Engineer: What stands out on this face of the target is an acidic residue, a glutamate that opens a short glycine-isoleucine-proline loop between two helices. The protein is a carboxymuconolactone decarboxylase family protein from Pseudomonas, and the binder is a nanobody. Both chains are numbered sequentially from their first residue, not by an antibody scheme.
Target sequence: MSDVLDGRSIRTAVMGERFVERAMSSANEFTLPLQEFINDHAWGSVWLREGIPLKLRSLVTVAVLTALKSPKELSGHVRGALNNGCTPEEIREVILHCAVYAGVPASAEGFRVANAVIEEATSEPVCS
Starting nanobody: QVQLQESGGGLVQAGGSLRLSCAASGSTISNSITTWYRQAPGKQREWVATMLPNGRTAYASSVEGRFTLSRDNAKNTVYLQMNSLKPEDTAVYYCNLQYRLGQYWGQGTQVTVSS

In silico complex, binder last:
């Protein structure tokens, strides 16, 4: 309960203001409960736990979304991983690892998605 | 190799201000995630604020608008400016640094806010 605003705050910091604004502004009466659940529980209950570093949480998330073949969500979380200080090399190794356990087609799609995000991110200025 | 030194805690009257510092060695603060946690006696440790490597910040709702993160890359230090302090802010404040795949903790600094 006390973590509702905290969850949205950390989600915004990790995933980006544009990402969260798009998700919230696209929500309607039917879809809004999912966005509230994501803010409150994914971010407010799990992501804020100190059991593993945020960086590792991002890498785990990239692996899961690669295996599930969820390219839209993967794209956002590759950007979130970069924001958390994951390197392109770390992201590459995680997606490559998925080829072994989730199959080459899932890994190949993961590579296409991640490469596009990484190329976009390296062409944009990053505030220090 | 990575070490953190926290400083800036102390006793302050309600409504006052303190600035906490988390100075790092063996890492590059601009490539790190820095998080402040706090723990009051008998309570669970709670998240206070996080600064990502790209400079983005996030704050717990209980401190938003009163606490501000900043960093000085030349001094390899992150600061937590705490304004409008309340007795409820009394706790040991811990700096956590995530650098590469490692996680590192400071020893904590006591903040006591008297009414």
């Amino acid at each position: 309960m006390s973590d509702v605003l905290d969850g949205r705050s950390i989600r915004t910091a990790v995933m980006g203001e544009r990402f969260v604004e798009r998700a919230m502004s696209s929500a309607n009466e039917f879809t809004l409960p999912l966005q509230e659940f994501i803010n409150d529980h994914a971010w407010g209950s799990v992501w804020l736990r100190e059991g593993i570093p945020l960086k590792l949480r991002s890498l785990v998330t990239v692996a899961v979304l690669t295996a599930l073949k969820s390219p839209k969500e993967l794209s956002g979380h590759v950007r979130g991983a970069l924001n958390n200080g994951c390197t392109p090399e770390e992201i590459r190794e995680v997606i490559l690892h998925c080829a072994v356990y989730a199959g080459v087609p899932a890994s190949a799609e993961g590579f296409r998605v991640a490469n596009a995000v990484i190329e976009e991110a390296t062409s944009e200025p990053v505030c220090s | 190799q990575v070490q953190l030194q926290e400083s800036g805690g102390g006793l302050v009257q309600a409504g006052g201000s303190l600035r906490l510092s988390c100075a790092a060695s063996g890492s590059t603060i601009s490539n790190s995630i820095t998080t402040w946690y706090r723990q009051a006696p008998g309570k669970q440790r709670e998240w206070v604020a996080t600064m990502l490597p790209n400079g983005r910040t996030a704050y717990a709702s209980s401190v938003e608008g009163r606490f501000t993160l900043s960093r000085d890359n030349a001094k390899n230090t992150v600061y937590l400016q705490m304004n409008s302090l309340k007795p409820e802010d009394t706790a040991v404040y811990y700096c956590n640094l995530q650098y590469r795949l490692g996680q590192y903790w400071g020893q904590g600094t006591q903040v006591t806010v008297s009414s």

Analyst: That glutamate is target Glu50. In the starting model, binder Arg45 forms a salt bridge with it, while binder Tyr37 and Trp105 pack against it. The second binding loop (CDR2) lies near target Ala13 and Asn83, and the third (CDR3) runs along target Pro53 to Lys55. Everything here, structures and outcomes alike, is computed by a prediction model; no experiment has checked it.

Engineer: Round 1 combines Asn54→Ser and Arg56→Asn in CDR2 with Leu101→Tyr in CDR3. What is the result?

Analyst: Predicted affinity is much higher, so all three mutations enter the template. Leu101 packs on target Lys55; Tyr101 instead packs on target Leu56 and Glu90 and hydrogen-bonds to Glu90. Asn56 still packs on target Ala13, as Arg56 does, and its side chain adds a hydrogen bond to Ala13's backbone. Ser54 packs on target Asn83, where Asn54 makes only slight contact. A likely reason for the gain is added polar pairing, but the three changes arrive together and can't be ranked.

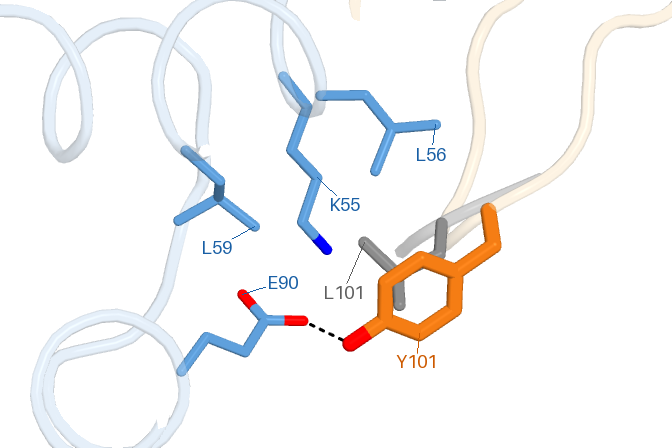
Close-up of Leu101→Tyr, old side chain gray, new one orange, with target Lys55, Leu56, Leu59 and Glu90 in blue. Here and below, any dashes link polar atoms that lie close in one sampled model; the text follows the consensus of the predictions, so the two can differ.

Engineer: Round 2 pairs Ile29→Val in CDR1 with Tyr101→Leu in CDR3. How does that compare with the template?

Analyst: It is a far poorer predicted binder, and the template stays. Ile29 has no lasting contact with the target, whereas Tyr101 has its packing and its Glu90 hydrogen bond. Leucine cannot form that bond, which may be the reason, though this pair doesn't separate the two mutations. The model finds no reliable placement for the variant, so its new contacts can't be read.

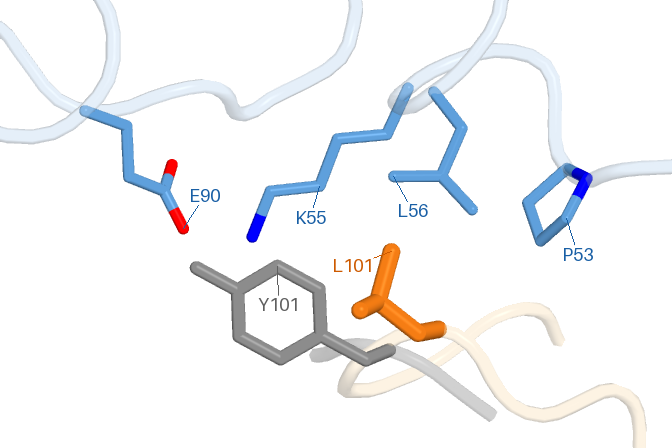
Tyr101→Leu, with the variant laid onto the earlier design's pose, near target Pro53, Lys55, Leu56 and Glu90.

Engineer: In round 3, Tyr101→Leu comes with two CDR2 mutations, Thr50→Met and Pro53→Ser.

Analyst: The predicted effect is strongly negative, and nothing carries forward. In the template, Thr50 packs on target Ile10, Pro53 on target Asn84 and Gly85, and Tyr101 on target Leu56 and Glu90. All three sites change at once and the variant's pose is unreliable, so the loss can't be assigned to one of them.

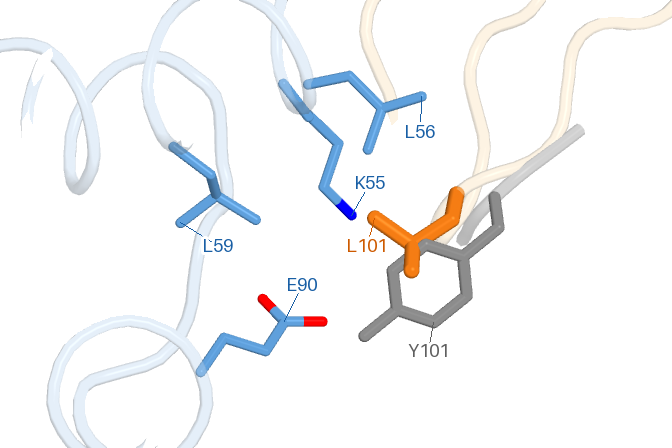
Close-up of Tyr101→Leu with target Lys55, Leu56, Leu59 and Glu90.

Engineer: Round 4 is a single mutation in CDR1, Ser32→Ala. Does losing one hydroxyl matter?

Analyst: It is predicted to diminish binding severely, so Ser32 stays. The contacts don't explain why: Ser32 has no lasting contact with the target, and the variant's pose is too uncertain to interpret.

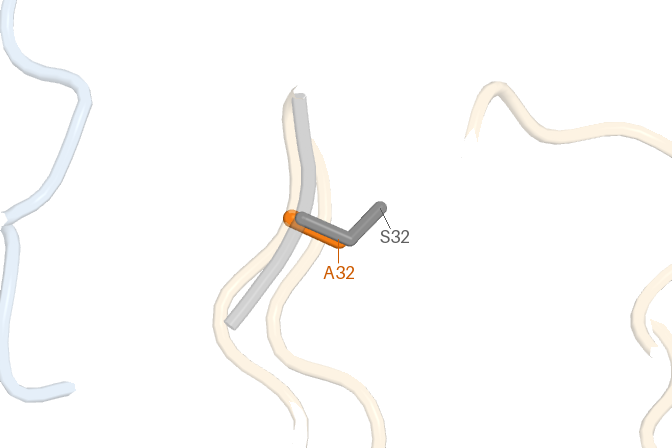
Ser32→Ala, with the variant laid onto the earlier design's pose; no target residue is close enough to be drawn.

Engineer: Round 5 tests Tyr101→Leu by itself.

Analyst: Predicted affinity is far lower, and Tyr101 remains. This time the effect belongs to one position. Leucine is greasy enough to pack but has no hydroxyl to hydrogen-bond with target Glu90, which probably accounts for much of the loss. Again, the model offers no trustworthy pose for the variant.

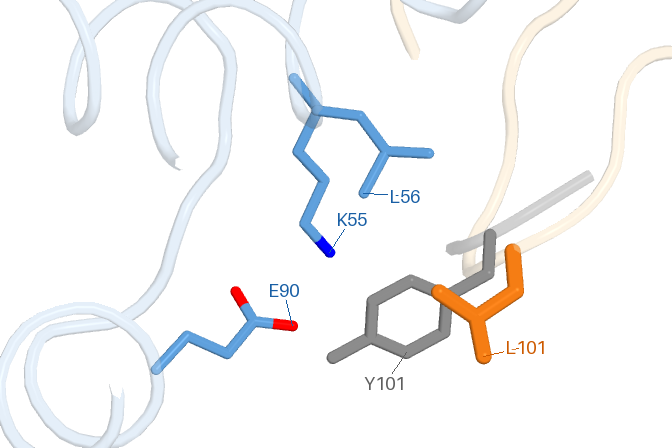
Tyr101→Leu, with the variant laid onto the earlier design's pose, near target Lys55, Leu56 and Glu90.

Engineer: Round 6 joins Ile33→Tyr in CDR1 to Tyr59→Leu in CDR2.

Analyst: This is a much poorer predicted binder, and the template is unchanged. Yet the contacts look richer. Ile33 packs on target Leu54 and Asn84; Tyr33 keeps both, adds target Lys55 and makes a side-chain hydrogen bond to Asn84's backbone. At position 59, the binder's backbone keeps its hydrogen bond to target Ser9. The listed contacts therefore don't explain the loss. Tyrosine's extra bulk at position 33 is one possible cause, but the mutations aren't separated.

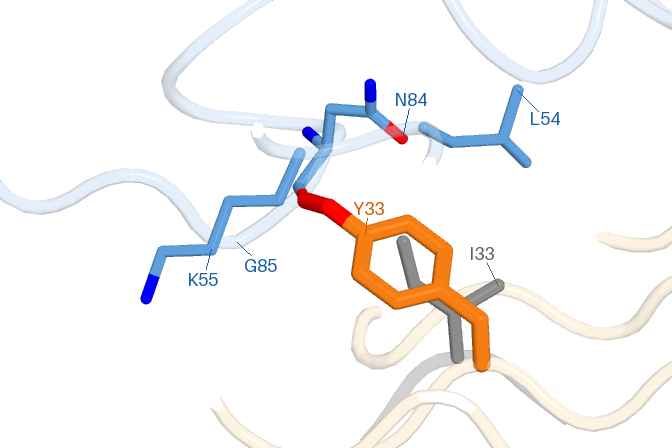
Close-up of Ile33→Tyr with target Leu54, Lys55, Asn84 and Gly85.

Engineer: Round 7 has Asn56→Arg in CDR2, plus Tyr101→Leu and Gln103→Asp in CDR3.

Analyst: The predicted effect is heavily negative, so none of it is kept. The template's Asn56 bonds to the backbone of target Ala13, Tyr101 reaches target Glu90, and Gln103 packs on target Pro53 while its side chain bonds to Glu50's backbone. Round 5 shows that Leu101 alone is predicted to be very costly, so this result says little about Arg56 or Asp103. No dependable pose emerges here either.

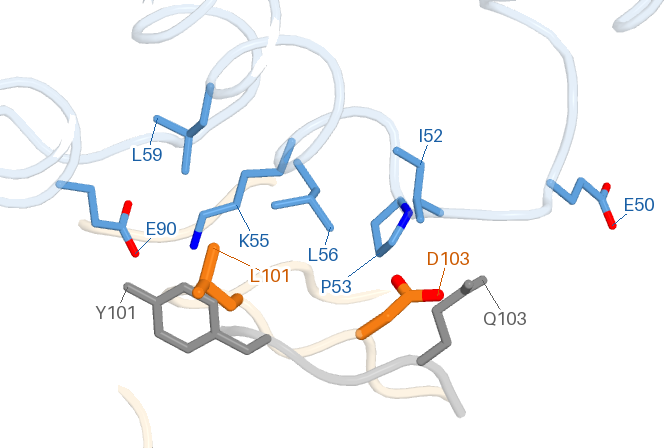
Close-up of Tyr101→Leu and Gln103→Asp with target Glu50, Ile52, Pro53, Lys55, Leu56, Leu59 and Glu90.

Engineer: Round 8 isolates Pro53→Ser in CDR2.

Analyst: Predicted affinity drops sharply, and Pro53 stays. Proline packs on target Asn84 and Gly85. Serine is smaller and more polar, so it probably offers less surface for that packing, though its own contacts can't be read from so uncertain a model.

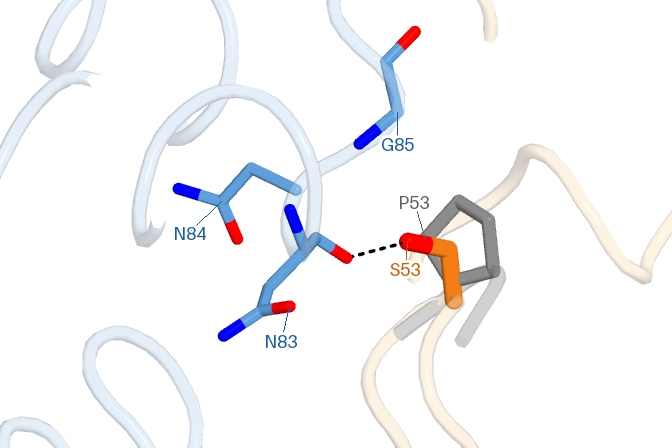
Close-up of Pro53→Ser with target Asn83, Asn84 and Gly85.

Engineer: Round 9 brings Thr28→Ser in CDR1 and Gln103→Phe in CDR3.

Analyst: The pair is predicted to boost binding, and both mutations join the template. Gln103 has a hydrogen bond to Glu50's backbone and packs on target Pro53. Phe103 gives up the bond but packs along target Glu50, Gly51, Ile52 and Pro53. A large aromatic ring plausibly suits the nonpolar Ile52 and Pro53. Position 28 has no lasting target contact before or after, but its share isn't tested separately.

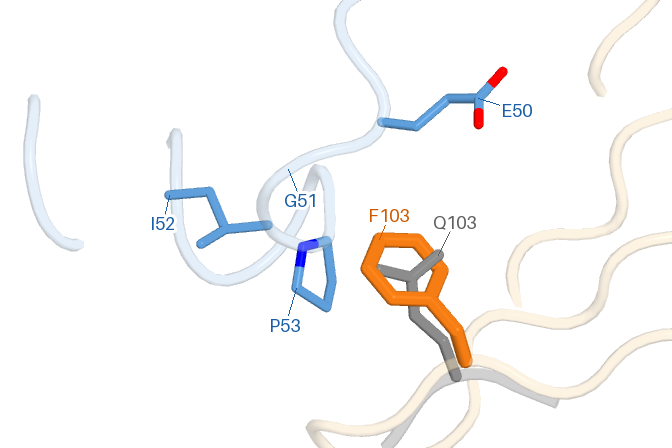
Close-up of Gln103→Phe with target Glu50, Gly51, Ile52 and Pro53.

Engineer: Round 10 changes Pro53→Gln and Phe103→His together.

Analyst: It is a far poorer predicted binder, and the template holds. Pro53 packs on target Asn84 and Gly85, and Phe103 on the Glu50 to Pro53 loop. Both replacements are more polar than what they replace, which may weaken the packing. How the loss divides between them is unknown, and the variant has no reliable pose.

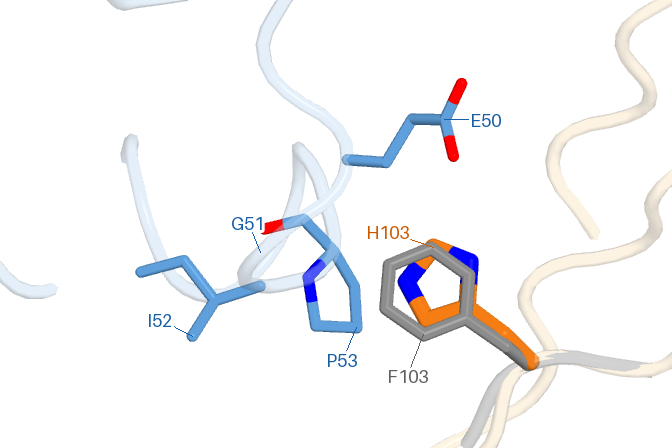
Phe103→His, with the variant laid onto the earlier design's pose, near target Glu50, Gly51, Ile52 and Pro53.

Engineer: Round 11 puts phenylalanine at two places, Ile33→Phe and Leu52→Phe, and adds Gln98→Asn in CDR3.

Analyst: Predicted affinity is much lower, and all three are dropped. In the template, Ile33 packs on target Leu54 and Asn84, and Leu52 on target Ala13, Val14 and Asn83. Gln98 packs on target Pro53 and its side chain bonds to Leu54's backbone. The larger rings may crowd the site, but that is only a guess: the model can't place this variant with confidence, and nothing isolates any one change.

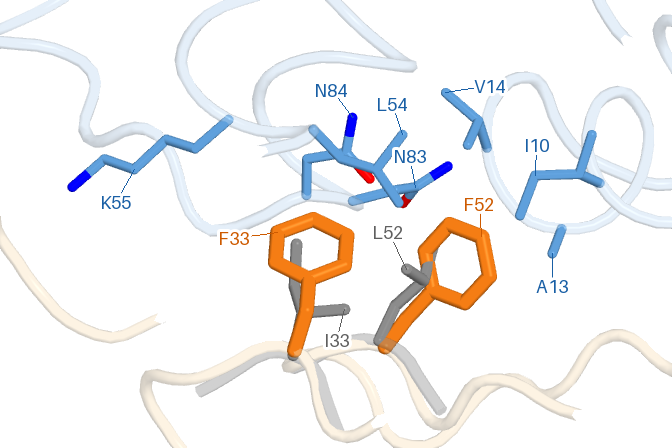
Ile33→Phe and Leu52→Phe, with the variant laid onto the earlier design's pose, near target Ile10, Ala13, Val14, Leu54, Lys55, Asn83 and Asn84.

Engineer: Round 12 pairs Tyr101→Val with Phe103→Tyr, both in CDR3.

Analyst: The predicted effect is strongly negative, and the template stays put. Tyr101 packs on target Lys55 and Leu56 and bonds to Glu90; Val101 only grazes target Pro53 and Leu56. Tyr103 keeps its packing on Glu50 and Pro53 and gains a side-chain bond to Glu50's backbone, but loses Gly51 and Ile52. Valine's small, nonpolar side chain can't replace the Glu90 bond, a likely contributor, although Tyr103's part remains open.

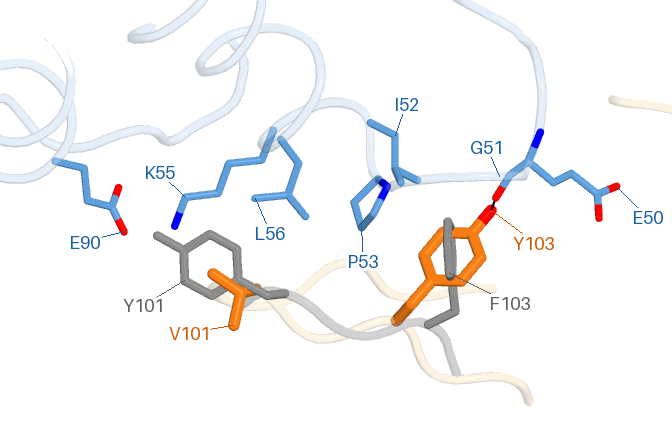
Close-up of Tyr101→Val and Phe103→Tyr with target Glu50, Gly51, Ile52, Pro53, Lys55, Leu56 and Glu90.

Engineer: Round 13 trims one side chain in CDR1, Ile33→Val.

Analyst: Val33 makes a better predicted binder, so it enters the template. It still packs on target Leu54 but no longer on Asn84. Meanwhile, binder Ser54 gains a backbone-to-backbone hydrogen bond with target Asn83. Perhaps the smaller side chain lets the neighboring loop settle closer, but the contacts only partly account for the gain.

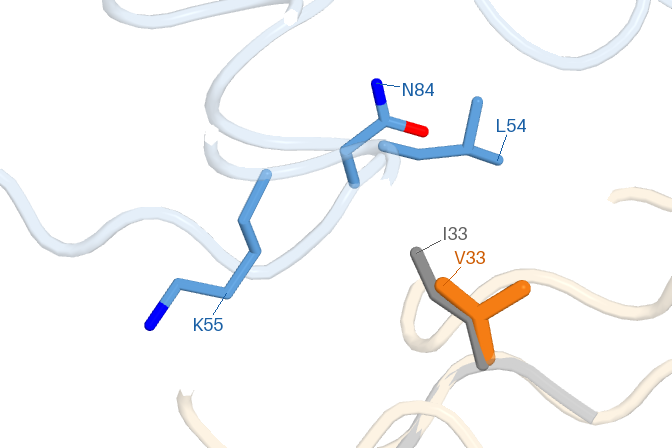
Close-up of Ile33→Val with target Leu54, Lys55 and Asn84.

Engineer: Round 14 is Phe103→Asn alone.

Analyst: Predicted affinity is lower, a clear loss though not a drastic one, and Phe103 stays. Phe103 packs on target Gly51, Ile52 and Pro53, while Asn103 has only glancing contact with Glu50 and Pro53. Binder Trp105 picks up packing on Glu50, evidently without making up the difference. Asparagine is smaller and polar, a poor substitute for a ring against nonpolar neighbors.

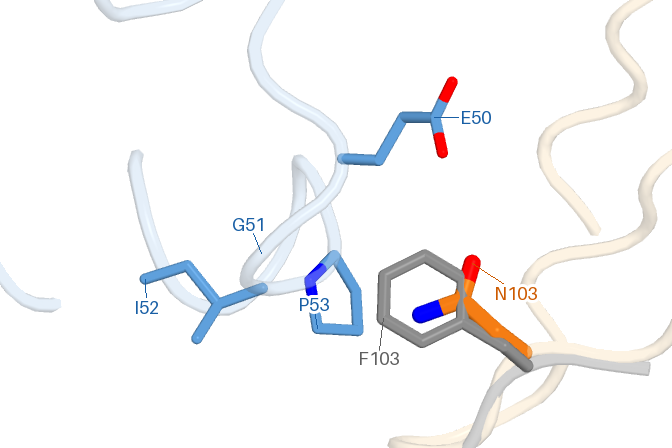
Close-up of Phe103→Asn with target Glu50, Gly51, Ile52 and Pro53.

Engineer: Round 15 combines Pro53→His and Ser54→Asn in CDR2 with Gly102→Phe in CDR3.

Analyst: It is predicted to diminish binding greatly, and the template is kept. His53 retains packing on target Asn84 and Gly85 and even adds a side-chain bond to Asn84's backbone. Asn54 hydrogen-bonds to target Asn83, but the former backbone-to-backbone bond is gone. Phe102 makes only slight contact with target Pro53. The whole pose shifts, and Val33 loses Leu54 while Leu52 loses Asn83. Those losses may outweigh the local gains; which mutation causes the shift is unclear.

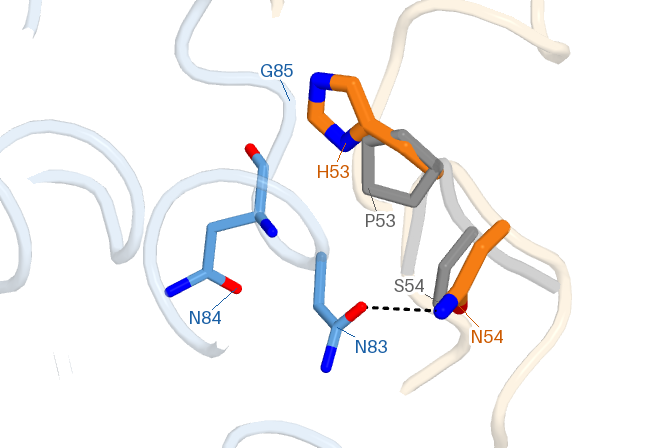
Close-up of Pro53→His and Ser54→Asn with target Asn83, Asn84 and Gly85.

Engineer: Round 16 is Asn56→Ile in CDR2.

Analyst: Ile56 is a far poorer predicted binder, so Asn56 remains. Isoleucine still packs on target Ala13 but can't make the side-chain hydrogen bond to Ala13's backbone, a probable reason for the loss. Nearby, Ser54 loses its contacts with target Asn83 and Pro53 loses Gly85. New packing by Trp47 on target Ile10 and Trp105 on Glu50 doesn't compensate.

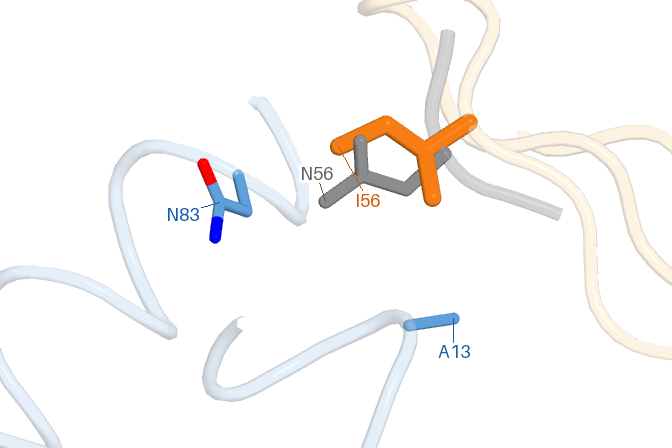
Close-up of Asn56→Ile with target Ala13 and Asn83.

Engineer: Round 17 takes Thr57→Ile and Tyr59→Phe in CDR2 together with Phe103→Ser in CDR3.

Analyst: The predicted effect is negative, plainly but not extremely, and the template stands. Position 57 touches target Ala13 only lightly either way, and position 59 keeps its backbone bond to target Ser9. Ser103, however, has no lasting contact where Phe103 packs on Gly51, Ile52 and Pro53. Losing that aromatic surface is the likeliest cause, though the three mutations aren't separated.

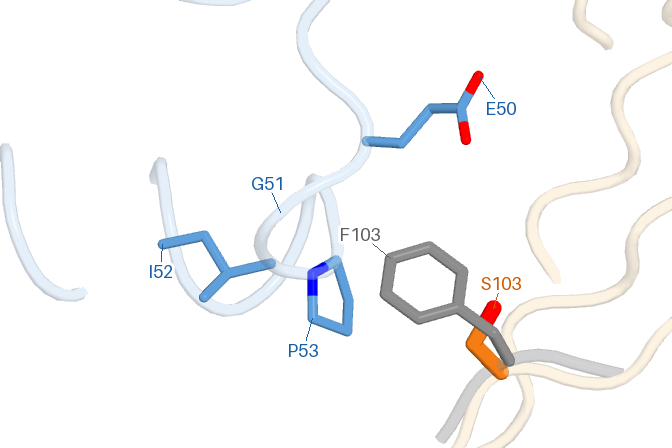
Close-up of Phe103→Ser with target Glu50, Gly51, Ile52 and Pro53.

Engineer: Which design is best overall, then?

Analyst: The template from round 13, with Thr28→Ser, Ile33→Val, Asn54→Ser, Arg56→Asn, Leu101→Tyr and Gln103→Phe relative to the start. Its predicted affinity is far higher than the starting design's, and the model places its interface with confidence.
Final nanobody: QVQLQESGGGLVQAGGSLRLSCAASGSSISNSVTTWYRQAPGKQREWVATMLPSGNTAYASSVEGRFTLSRDNAKNTVYLQMNSLKPEDTAVYYCNLQYRYGFYWGQGTQVTVSS

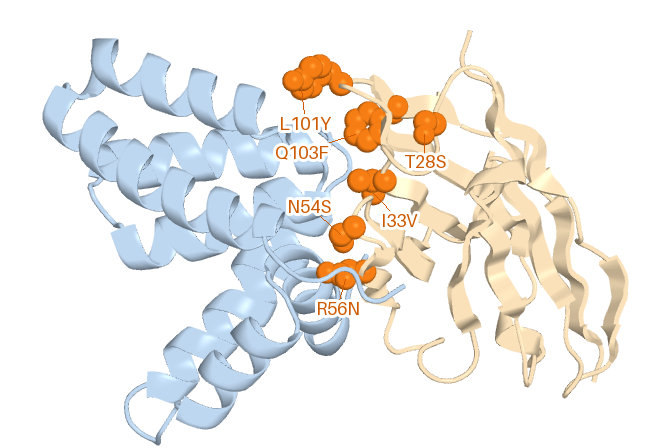
The whole final complex, target pale blue and binder pale orange, with side chains that differ from the start as orange spheres.

Engineer: What does this target want from a binder?

Analyst: The predictions favor a tyrosine at binder position 101, able to pack on target Leu56 and hydrogen-bond to Glu90; leucine fails there even alone. Position 103 favors phenylalanine against Gly51, Ile52 and Pro53, and small polar side chains such as asparagine do worse. Position 56 wants asparagine, whose side chain can both pack on Ala13 and bond to its backbone; isoleucine only packs.

Engineer: And the tighter spots?

Analyst: Position 53 favors proline beside Asn84 and Gly85. Serine alone is predicted to be very costly, and glutamine and histidine appear only in losing combinations. Position 33 favors compact valine against Leu54; tyrosine and phenylalanine also lose, but always with other changes. Ser32 is best left alone, for reasons the contacts don't show. Arg45's salt bridge with Glu50 is worth keeping on charge grounds, though no round tests it. Above all, the predictions warn against judging a mutation by its contact count: rounds 6 and 15 both add hydrogen bonds and still come out far worse.